# Substitutions in an antibody Fv against a Campylobacteraceae cell division protein

The site on this Campylobacteraceae cell division protein poses a problem of mixed charge. Its largely helical surface places lysine and arginine close to several carboxylates, with aromatic and aliphatic side chains among them. A binder has to accommodate both signs of charge while paying the cost of displacing water from them.

Target sequence: MNQNEINDLMYEVSVLLEAVLYFAGVDKKYLRKAAEVYVEMIDEALDDKDLKGVDEVIEVVKFLKADHPEFFKK

Starting Fv: VH: QVQLQESGPGLVKPSQTLSLTCSFSGFSSDPDKRVFGWIRQPSGKGLEWLAHIRYKDKKLYNPSLKSRLTISKDTSKNQVSLKITSVTAADTAVYFCAHLKSSAYYPDYWGQGTLVTVSS VL: DIQMTQSTSSLSASVGDRVTITCRASQSIYADLNWYQQKPGKAVKLLIYYAEHLQSGVPSRFSGSGSGTDYTLTISSLQQEDFATYFCQQSIFGRPTFGQGTKLEIK

Predicted starting complex, target first:
């Protein structure tokens, strides 16, 4: 995979994460910041949990909502 | 109550190493998962972030100063420390310890600051 | 790096006035914008986080707004204790940068 293909994939993954957060209830103005915070909290959120695949993402989103409720719509 | 208290040498000679310690208390959760950092303010000037240290001893330094900075945390002593090597008069400032909101990295609690003067 | 600019270095106002302090980012910061109050010899105090959220224990006369690159702090009815310097700050990518500060002087 060349560098252009890697950059395109990384962009698509980041946009999909923002879409996941949007549908999980994150206010659109916070999407970019919430995605940054999601990535930074992965290790803490999943610590000592035996989760795989989509369940990892769901768990980190739950952790984000509990720790940063200000990002989410009422 | 959350408290942060800086301790430093007051006066340091040029070319020496500046060592700062911050004692923290009043946190109810695991201090190892908390983020602490250092911010300085030269007289009459703006605030400058220096470094922070977070969970699993991950560190981030201000790139303009990175080669001279070392941050460390000792949670058994409730302390965070900063060293700045090869100091000059430009390092004269009030130095603040701060707690940063985890993963978001904005300072939500600050110490009162300690003045460090670099003078020959 | 993201530069934070407070175009006004000092303001004079009277008790009871409505005061607005502005902050501009060199690029979009997605509401990652916080406001602080600094008084000589005291710990710096967080007032507003994420552009508009009031920190616990901060009087309701303080409010924040903005999006993209342009943000404001408003004090709706200035009190004697509000004499201080006010800084904006952002933390995109975990690298805090601060505005130069706006000194509020009360007549």
């Amino acid at each position: 995979m060349n560098q252009n293909e890697i950059n395109d994939l990384m962009y698509e993954v980041s946009v999909l994460l923002e879409a996941v957060l949007y549908f999980a209830g994150v206010d659109k103005k916070y999407l970019r910041k919430a995605a940054e915070v999601y990535v930074e909290m992965i290790d803490e959120a999943l610590d000592d949990k035996d989760l795989k695949g989509v369940d990892e993402v769901i768990e980190v989103v739950k952790f984000l909502k509990a720790d940063h409720p200000e990002f989410f719509k009422k | 109550q959350v408290q942060l208290q800086e301790s430093g040498p007051g006066l340091v000679k040029p070319s020496q190493t500046l060592s700062l310690t911050c004692s923290f208390s009043g946190f109810s959760s695991d201090p190892d998962k908390r983020v602490f950092g250092w911010i300085r303010q030269p007289s009459g000037k703006g605030l400058e972030w220096l470094a922070h240290i977070r969970y699993k001893d991950k560190k981030l330094y201000n790139p303009s100063l990175k080669s001279r900075l070392t941050i460390s945390k000792d949670t058994s002593k409730n302390q965070v420390s900063l060293k700045i090597t090869s100091v000059t008069a430009a390092d004269t400032a009030v130095y603040f310890c701060a707690h940063l909101k985890s993963s978001a990295y904005y300072p939500d609690y600050w110490g009162q600051g300690t003045l460090v003067t670099v003078s020959s | 790096d993201i530069q934070m600019t407070q175009s006004t270095s000092s303001l004079s106002a009277s008790v009871g006035d409505r005061v607005t302090i502005t902050c501009r980012a060199s690029q979009s910061i997605y509401a990652d914008l916080n406001w602080y109050q600094q008084k000589p010899g005291k710990a710096v105090k967080l007032l507003i986080y994420y552009a508009e959220h009031l920190q616990s224990g901060v009087p309701s006369r303080f409010s924040g707004s903005g999006s993209g690159t342009d943000y404001t702090l408003t004090i709706s009815s200035l009190q004697q204790e509000d004499f201080a310097t006010y800084f904006c700050q952002q933390s995109i990518f975990g690298r805090p940068t601060f505005g130069q500060g706006t000194k509020l002087e009360i007549k």

All structures and binding effects described here are computed, and none is measured. Binder residues carry the prefix HC (heavy chain) or LC (light chain), and residues without either belong to the target. Numbering is sequential along each chain.

(1) The first mutant combines HC R54N and HC S103D. In the starting design, HC Arg54 in CDR-H2 forms a salt bridge with Glu40, and HC Ser103 in CDR-H3 rests against Met41. Predicted binding falls sharply, and the start remains the running best. No reliable complex emerges. Both substitutions make the binder more negative beside an acidic surface, which may be the cause, but their effects cannot be separated.

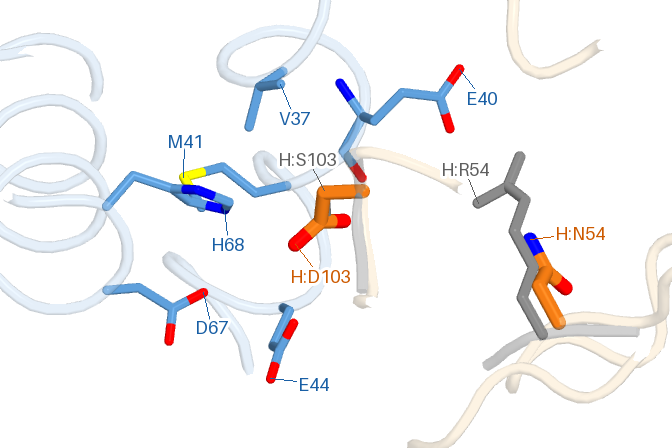
HC S103D and HC R54N near target Glu40, Met41 and Glu44, with old side chains in gray, new ones in orange and target residues in blue. Only one of the repeated predictions is pictured each time, with dashes for its possible hydrogen bonds; a bond that most other predictions lack is treated as absent in the text.

(2) HC Y105D replaces a CDR-H3 tyrosine that lies against Glu40 and hydrogen-bonds to it. Modelled binding after the substitution is stronger, and this mutant becomes the running best. The aspartate sits near the like charge of Glu36, so its own contacts do not explain the gain. Elsewhere, HC Lys33 gains a salt bridge with Asp47 and LC Ile92 meets target Lys33, suggesting that removing the ring lets the interface settle differently.

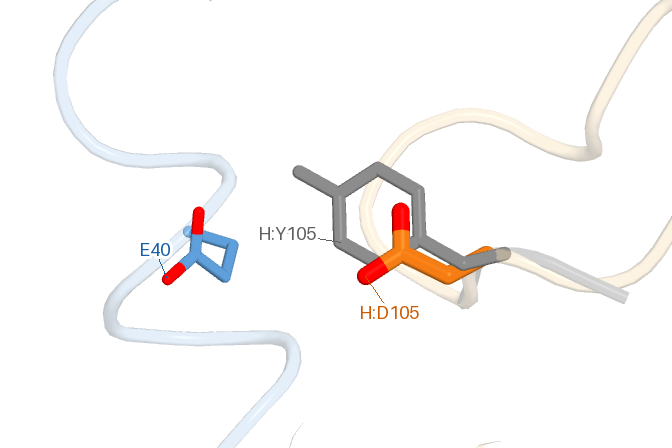
HC Y105D with target Glu40.

(3) LC A31T alters a CDR-L1 alanine that touches target Tyr30. The variant shows greatly reduced predicted binding and is set aside. Its position on the target is uncertain. Threonine branches right next to the backbone and adds a hydroxyl, and either feature may fit poorly here.

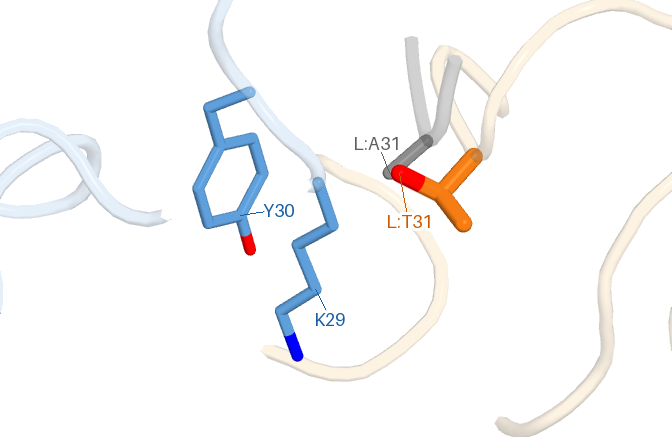
LC A31T with target Lys29 and Tyr30.

(4) LC Y30I replaces the CDR-L1 tyrosine lying along Arg32. The modelled interface is plausibly much less stable, and the running best stands. No dependable binding geometry is obtained. A flat aromatic ring probably suits the arginine better than a branched aliphatic group does.

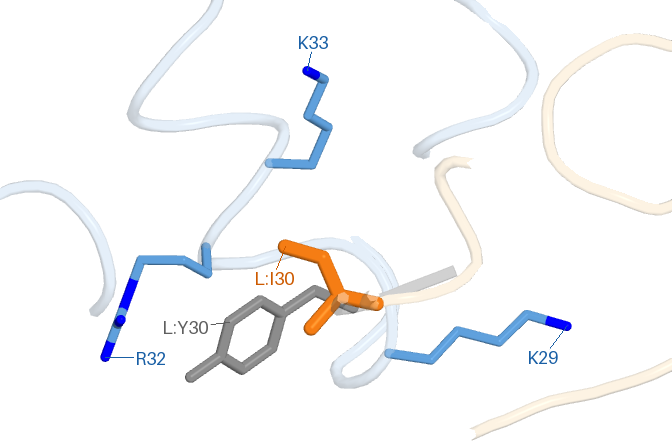
LC Y30I with target Lys29, Arg32 and Lys33.

(5) HC Y55L is paired with LC Y50I. HC Tyr55 in CDR-H2 contacts Asp43 and Glu44 and hydrogen-bonds to Asp47, while LC Tyr50 in CDR-L2 sits among target Tyr30, Lys33, Glu70 and Phe71. Computed binding goes down, and neither substitution is kept. HC Leu55 reaches only Glu44, and the salt bridge from HC Lys58 to Asp43 disappears. LC Ile50 preserves a backbone hydrogen bond to target Tyr30 but loses Lys33 and Glu70. Reduced coverage at either position could account for the decline.

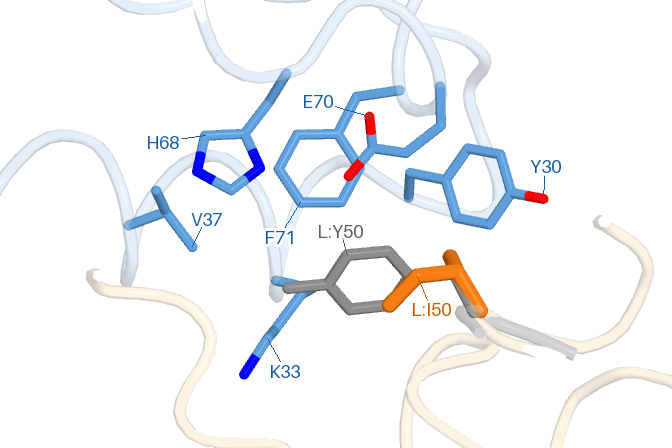
LC Y50I with target Tyr30, Lys33, Glu70 and Phe71.

(6) LC Y30E and LC H53L replace the tyrosine on Arg32 and a CDR-L2 histidine that hydrogen-bonds to target Tyr30 and touches Glu70. Binding is predicted to be far weaker, so the pair is dropped. LC Glu30 forms a salt bridge with Arg32, and LC Leu53 stays against Glu70. However, target Tyr30 loses its hydrogen bonds to LC positions 50, 52 and 53 and its contact with LC Ala31, which likely outweighs the new charge pair.

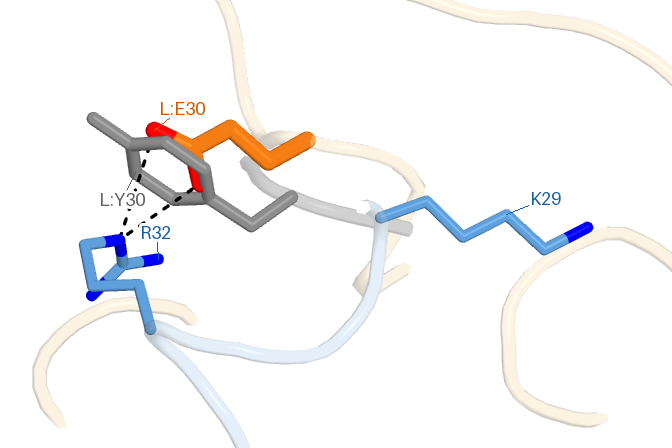
LC Y30E with target Lys29 and Arg32.

(7) HC S103F comes with LC Y30D. In the running best, HC Ser103 touches Val37, Glu40 and Met41 and hydrogen-bonds to the Met41 backbone, while LC Tyr30 covers Arg32. This variant shows much poorer modelled binding and is not retained. The Fv cannot be placed with confidence. Crowding in CDR-H3 and loss of the CDR-L1 ring are both possible causes.

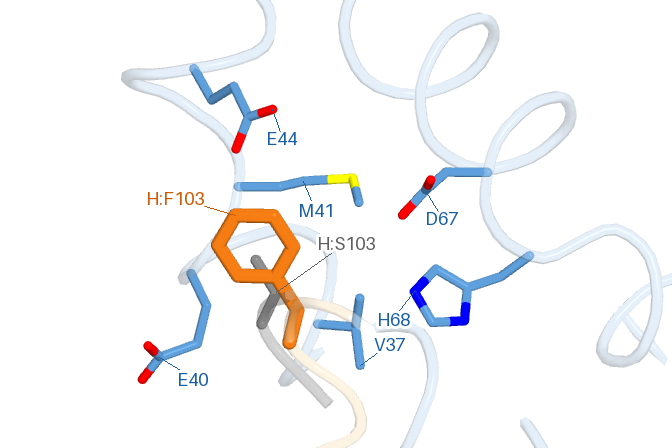
HC S103F with target Val37, Glu40 and Met41.

(8) HC S103K changes only the serine that lies against Val37, Glu40 and Met41. The computed interface is plausibly less stable, leaving the running best unchanged. Lysine keeps those neighbours and adds a salt bridge with Glu44, but gives up the hydrogen bond to the Met41 backbone. A small hydroxyl side chain may fit this spot better than a long, flexible one, even one of complementary charge.

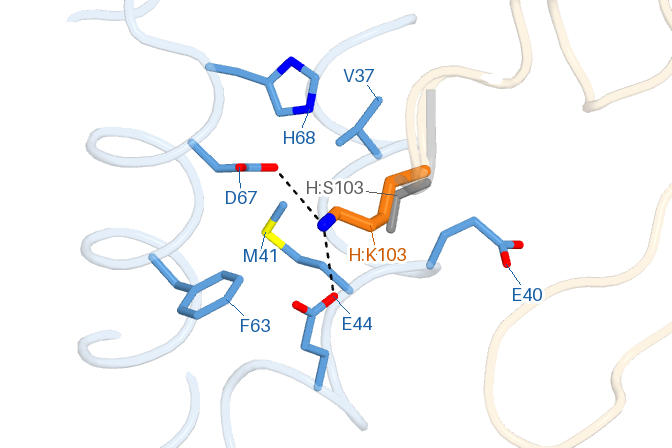
HC S103K with target Val37, Glu40, Met41 and Glu44.

(9) HC Y55F removes the hydroxyl from the tyrosine that contacts Asp43 and Glu44 and hydrogen-bonds to Asp47. Predicted binding goes up, and the substitution joins HC Y105D in the running best. The phenyl ring lies against Asp43, Glu44 and Asp47 without the hydrogen bond. The hydroxyl may not have repaid the cost of shedding its water, while the ring preserves a reach that leucine lacked.

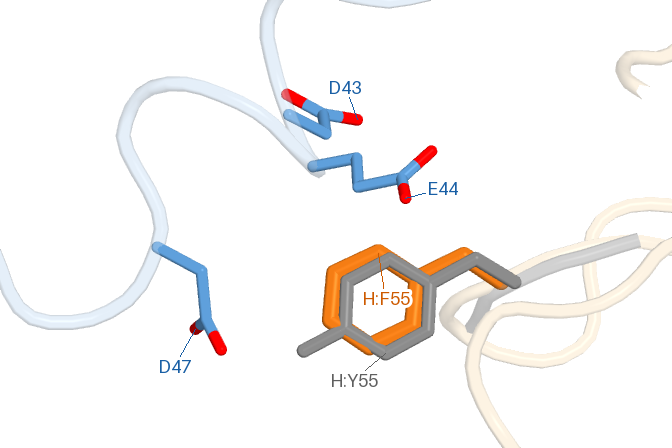
HC Y55F with target Asp43, Glu44 and Asp47.

(10) HC A104K lengthens a CDR-H3 alanine that nestles against Glu36, Val37 and Glu40 and makes a backbone hydrogen bond to target Lys33. Expected binding is much weaker, so alanine stays. The lysine keeps the backbone bond and the Glu40 contact but loses Glu36 and Val37, and LC Ser91 loses its backbone bond to target Lys33. The space appears too tight for lysine despite the nearby acids.

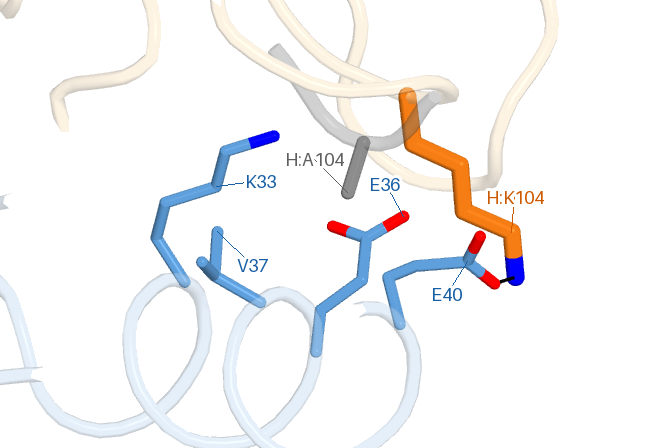
HC A104K with target Lys33, Glu36, Val37 and Glu40.

(11) LC H53R replaces the histidine that spans target Tyr30 and Glu70. The variant shows a large drop in predicted binding and is discarded. No trustworthy complex is available to inspect. Arginine could in principle pair with Glu70, but may be too long to preserve the hydrogen bond to target Tyr30.

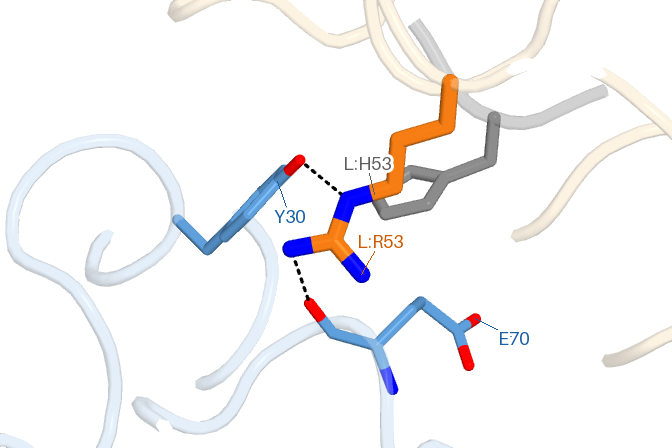
LC H53R with target Tyr30 and Glu70.

(12) LC Y30Q is combined with LC I92Y. LC Tyr30 now both touches and hydrogen-bonds to Arg32, and LC Ile92 in CDR-L3 contacts target Lys33. The modelled interface is plausibly far less stable, and neither change is carried forward. LC Gln30 only grazes Lys29 and Arg32, while LC Tyr92 lies against Arg32 and makes a backbone hydrogen bond to it. Target Tyr30 loses its contact with LC Ala31 and its hydrogen bonds to LC Tyr50 and LC Glu52, suggesting that the light chain shifts.

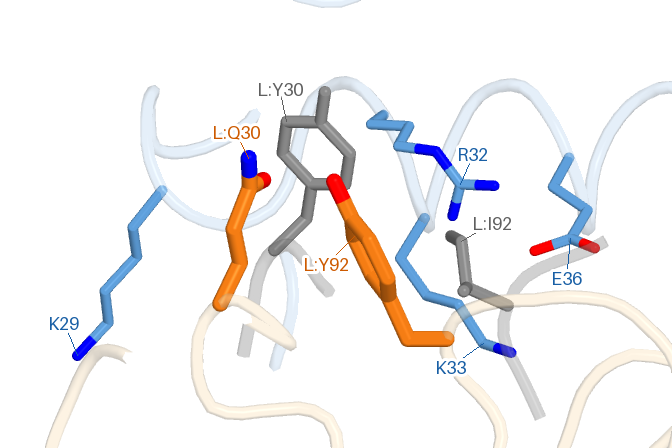
LC Y30Q and LC I92Y with target Lys29, Arg32 and Lys33.

(13) LC D32Q neutralizes the CDR-L1 aspartate that forms a salt bridge with target Lys33. Computed binding drops steeply, and the aspartate is retained. Glutamine still hydrogen-bonds to the lysine, but that lysine loses its backbone bond with HC Ala104 and its contact with LC Ile92. The backbone bond from LC Gly94 to Glu36 also goes. The charge pair seems to organize contacts for both chains.

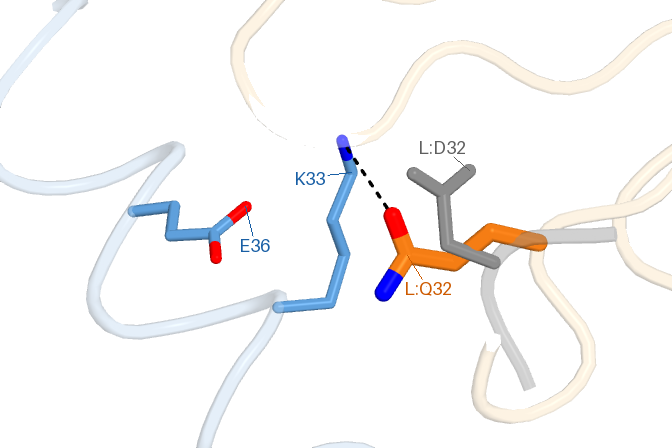
LC D32Q with target Lys33 and Glu36.

(14) LC E52W replaces a CDR-L2 glutamate that pairs with Lys29 and hydrogen-bonds to target Tyr30. Binding afterwards is predicted to be far weaker, and the running best is unchanged. The bound arrangement is unresolved. Tryptophan cannot supply the salt bridge, and its bulk may add to the penalty.

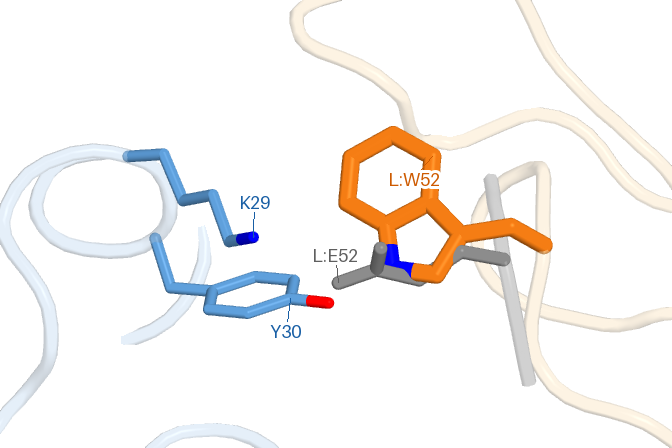
LC E52W with target Lys29 and Tyr30.

(15) LC Y30D, now on its own, replaces the tyrosine that contacts and hydrogen-bonds to Arg32. The variant shows reduced modelled binding and is not kept. Aspartate forms a salt bridge with Arg32, but LC Ala31 no longer touches target Tyr30, LC Glu52 loses its hydrogen bond there, and LC Ile92 leaves target Lys33. As the other replacements at this position also suggest, the ring probably provides support that charge alone does not.

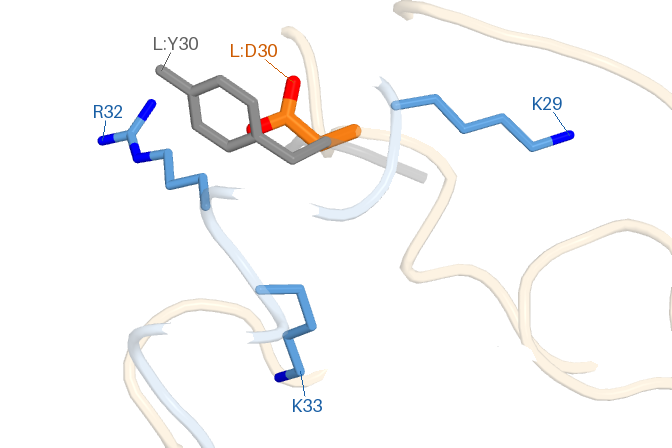
LC Y30D with target Lys29, Arg32 and Lys33.

(16) HC S102W is paired with LC H53N. HC Ser102 in CDR-H3 makes only glancing contact with Val37, and LC His53 hydrogen-bonds to target Tyr30 and touches Glu70. The predicted interface is plausibly more stable, and both substitutions enter the running best. Tryptophan spreads across Val37, Glu40, Met41, Glu44 and Phe63 and hydrogen-bonds to Asp67, while asparagine preserves the histidine's contacts. HC Ser103 and HC Ala104 gain backbone hydrogen bonds to Glu40, although HC Phe55 withdraws from Asp43 and Glu44. Covering the partly hydrophobic patch is a likely contribution, but neither substitution is tested alone.

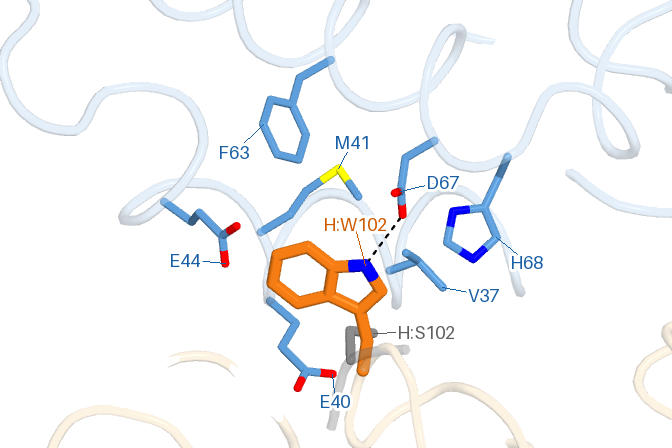
HC S102W with target Val37, Glu40, Met41, Glu44, Phe63 and Asp67.

(17) LC D32N and LC N53Q alter the aspartate paired with target Lys33 and the asparagine hydrogen-bonded to target Tyr30. Expected binding goes down markedly, and both are rejected. The new side chains still touch target Lys33 and Glu70, respectively, but the salt bridge and hydrogen bond are gone. HC Arg54 also loses a salt bridge with Glu44, and HC Lys101 a hydrogen bond to the Asp67 backbone. The missing charge, the longer amide or both may be responsible.

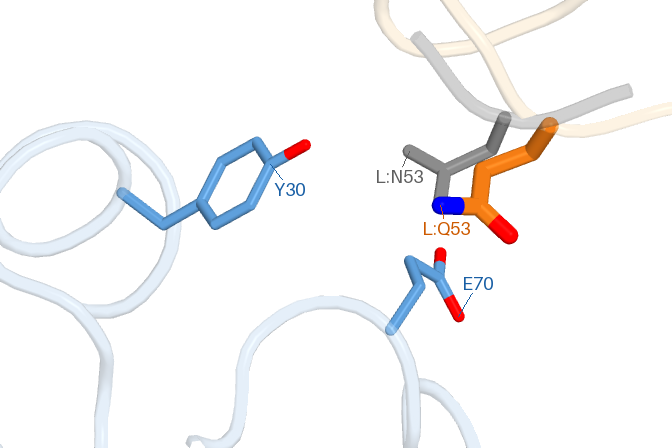
LC N53Q with target Tyr30 and Glu70.

(18) LC A31M extends the alanine that now touches target Lys29 and Tyr30. Predicted binding is about the same, and the running best keeps alanine. Methionine contacts the same residues, and LC Glu52 regains a hydrogen bond to target Tyr30. Size alone therefore seems unlikely to explain the threonine result, although that mutant was made in an earlier background.

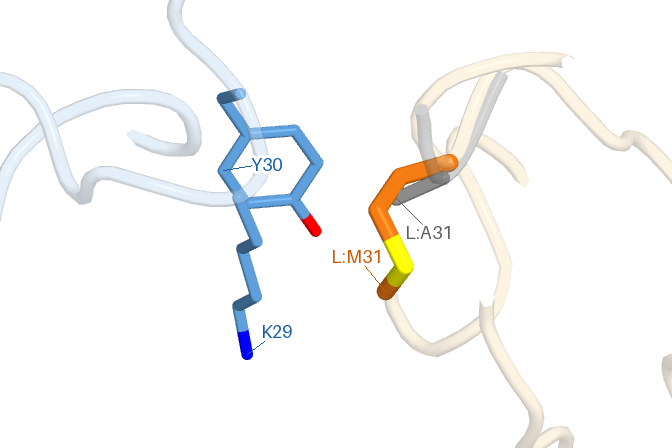
LC A31M with target Lys29 and Tyr30.

The best design overall is mutant 16, which carries HC Y55F, HC S102W, HC Y105D and LC H53N. Its predicted binding is far better than that of the start, and its interface is modelled with confidence.

Final Fv: VH: QVQLQESGPGLVKPSQTLSLTCSFSGFSSDPDKRVFGWIRQPSGKGLEWLAHIRFKDKKLYNPSLKSRLTISKDTSKNQVSLKITSVTAADTAVYFCAHLKWSADYPDYWGQGTLVTVSS VL: DIQMTQSTSSLSASVGDRVTITCRASQSIYADLNWYQQKPGKAVKLLIYYAENLQSGVPSRFSGSGSGTDYTLTISSLQQEDFATYFCQQSIFGRPTFGQGTKLEIK

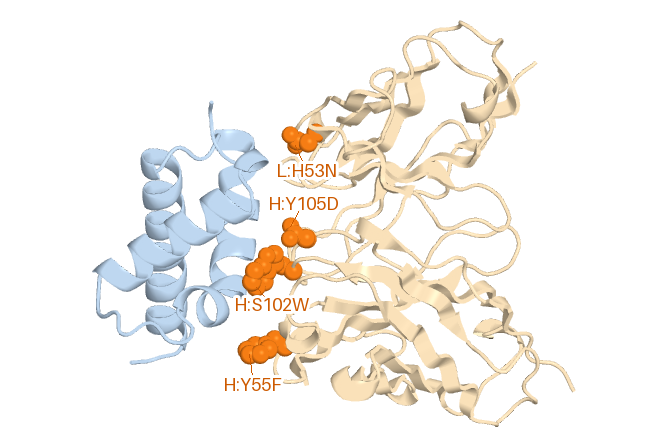
The whole final complex, with the target in pale blue, the binder in pale orange and the side chains that differ from the start as orange spheres.

On the basic side of the site, the predictions favor carboxylates at LC 32 and LC 52, facing target Lys33 and Lys29, but a tyrosine at LC 30 against Arg32. Around target Tyr30 and Glu70, they favor keeping LC Tyr50 and a compact hydrogen-bonding residue, asparagine or histidine, at LC 53. LC 31 tolerates alanine or methionine, and the CDR-L3 backbone adds hydrogen bonds to target Lys33 and Glu36.

On the acidic and hydrophobic side, the favored design has tryptophan at HC 102 over Val37, Met41 and Phe63, followed by small residues at HC 103 and HC 104. Aspartate is preferred to tyrosine at HC 105, where it ends up hydrogen-bonded to His68. Phenylalanine is preferred to tyrosine at HC 55, though it is not among the final contacts. HC Arg54 and HC Lys101 supply positive charge to Glu44 and Asp67.

The predictions disfavor lysine at the small CDR-H3 positions, threonine at LC 31, arginine at LC 53, tryptophan at LC 52 and a neutral amide at LC 32. They also disfavor adding a salt bridge at the expense of existing packing and hydrogen bonds, particularly those around target Tyr30 and Lys33.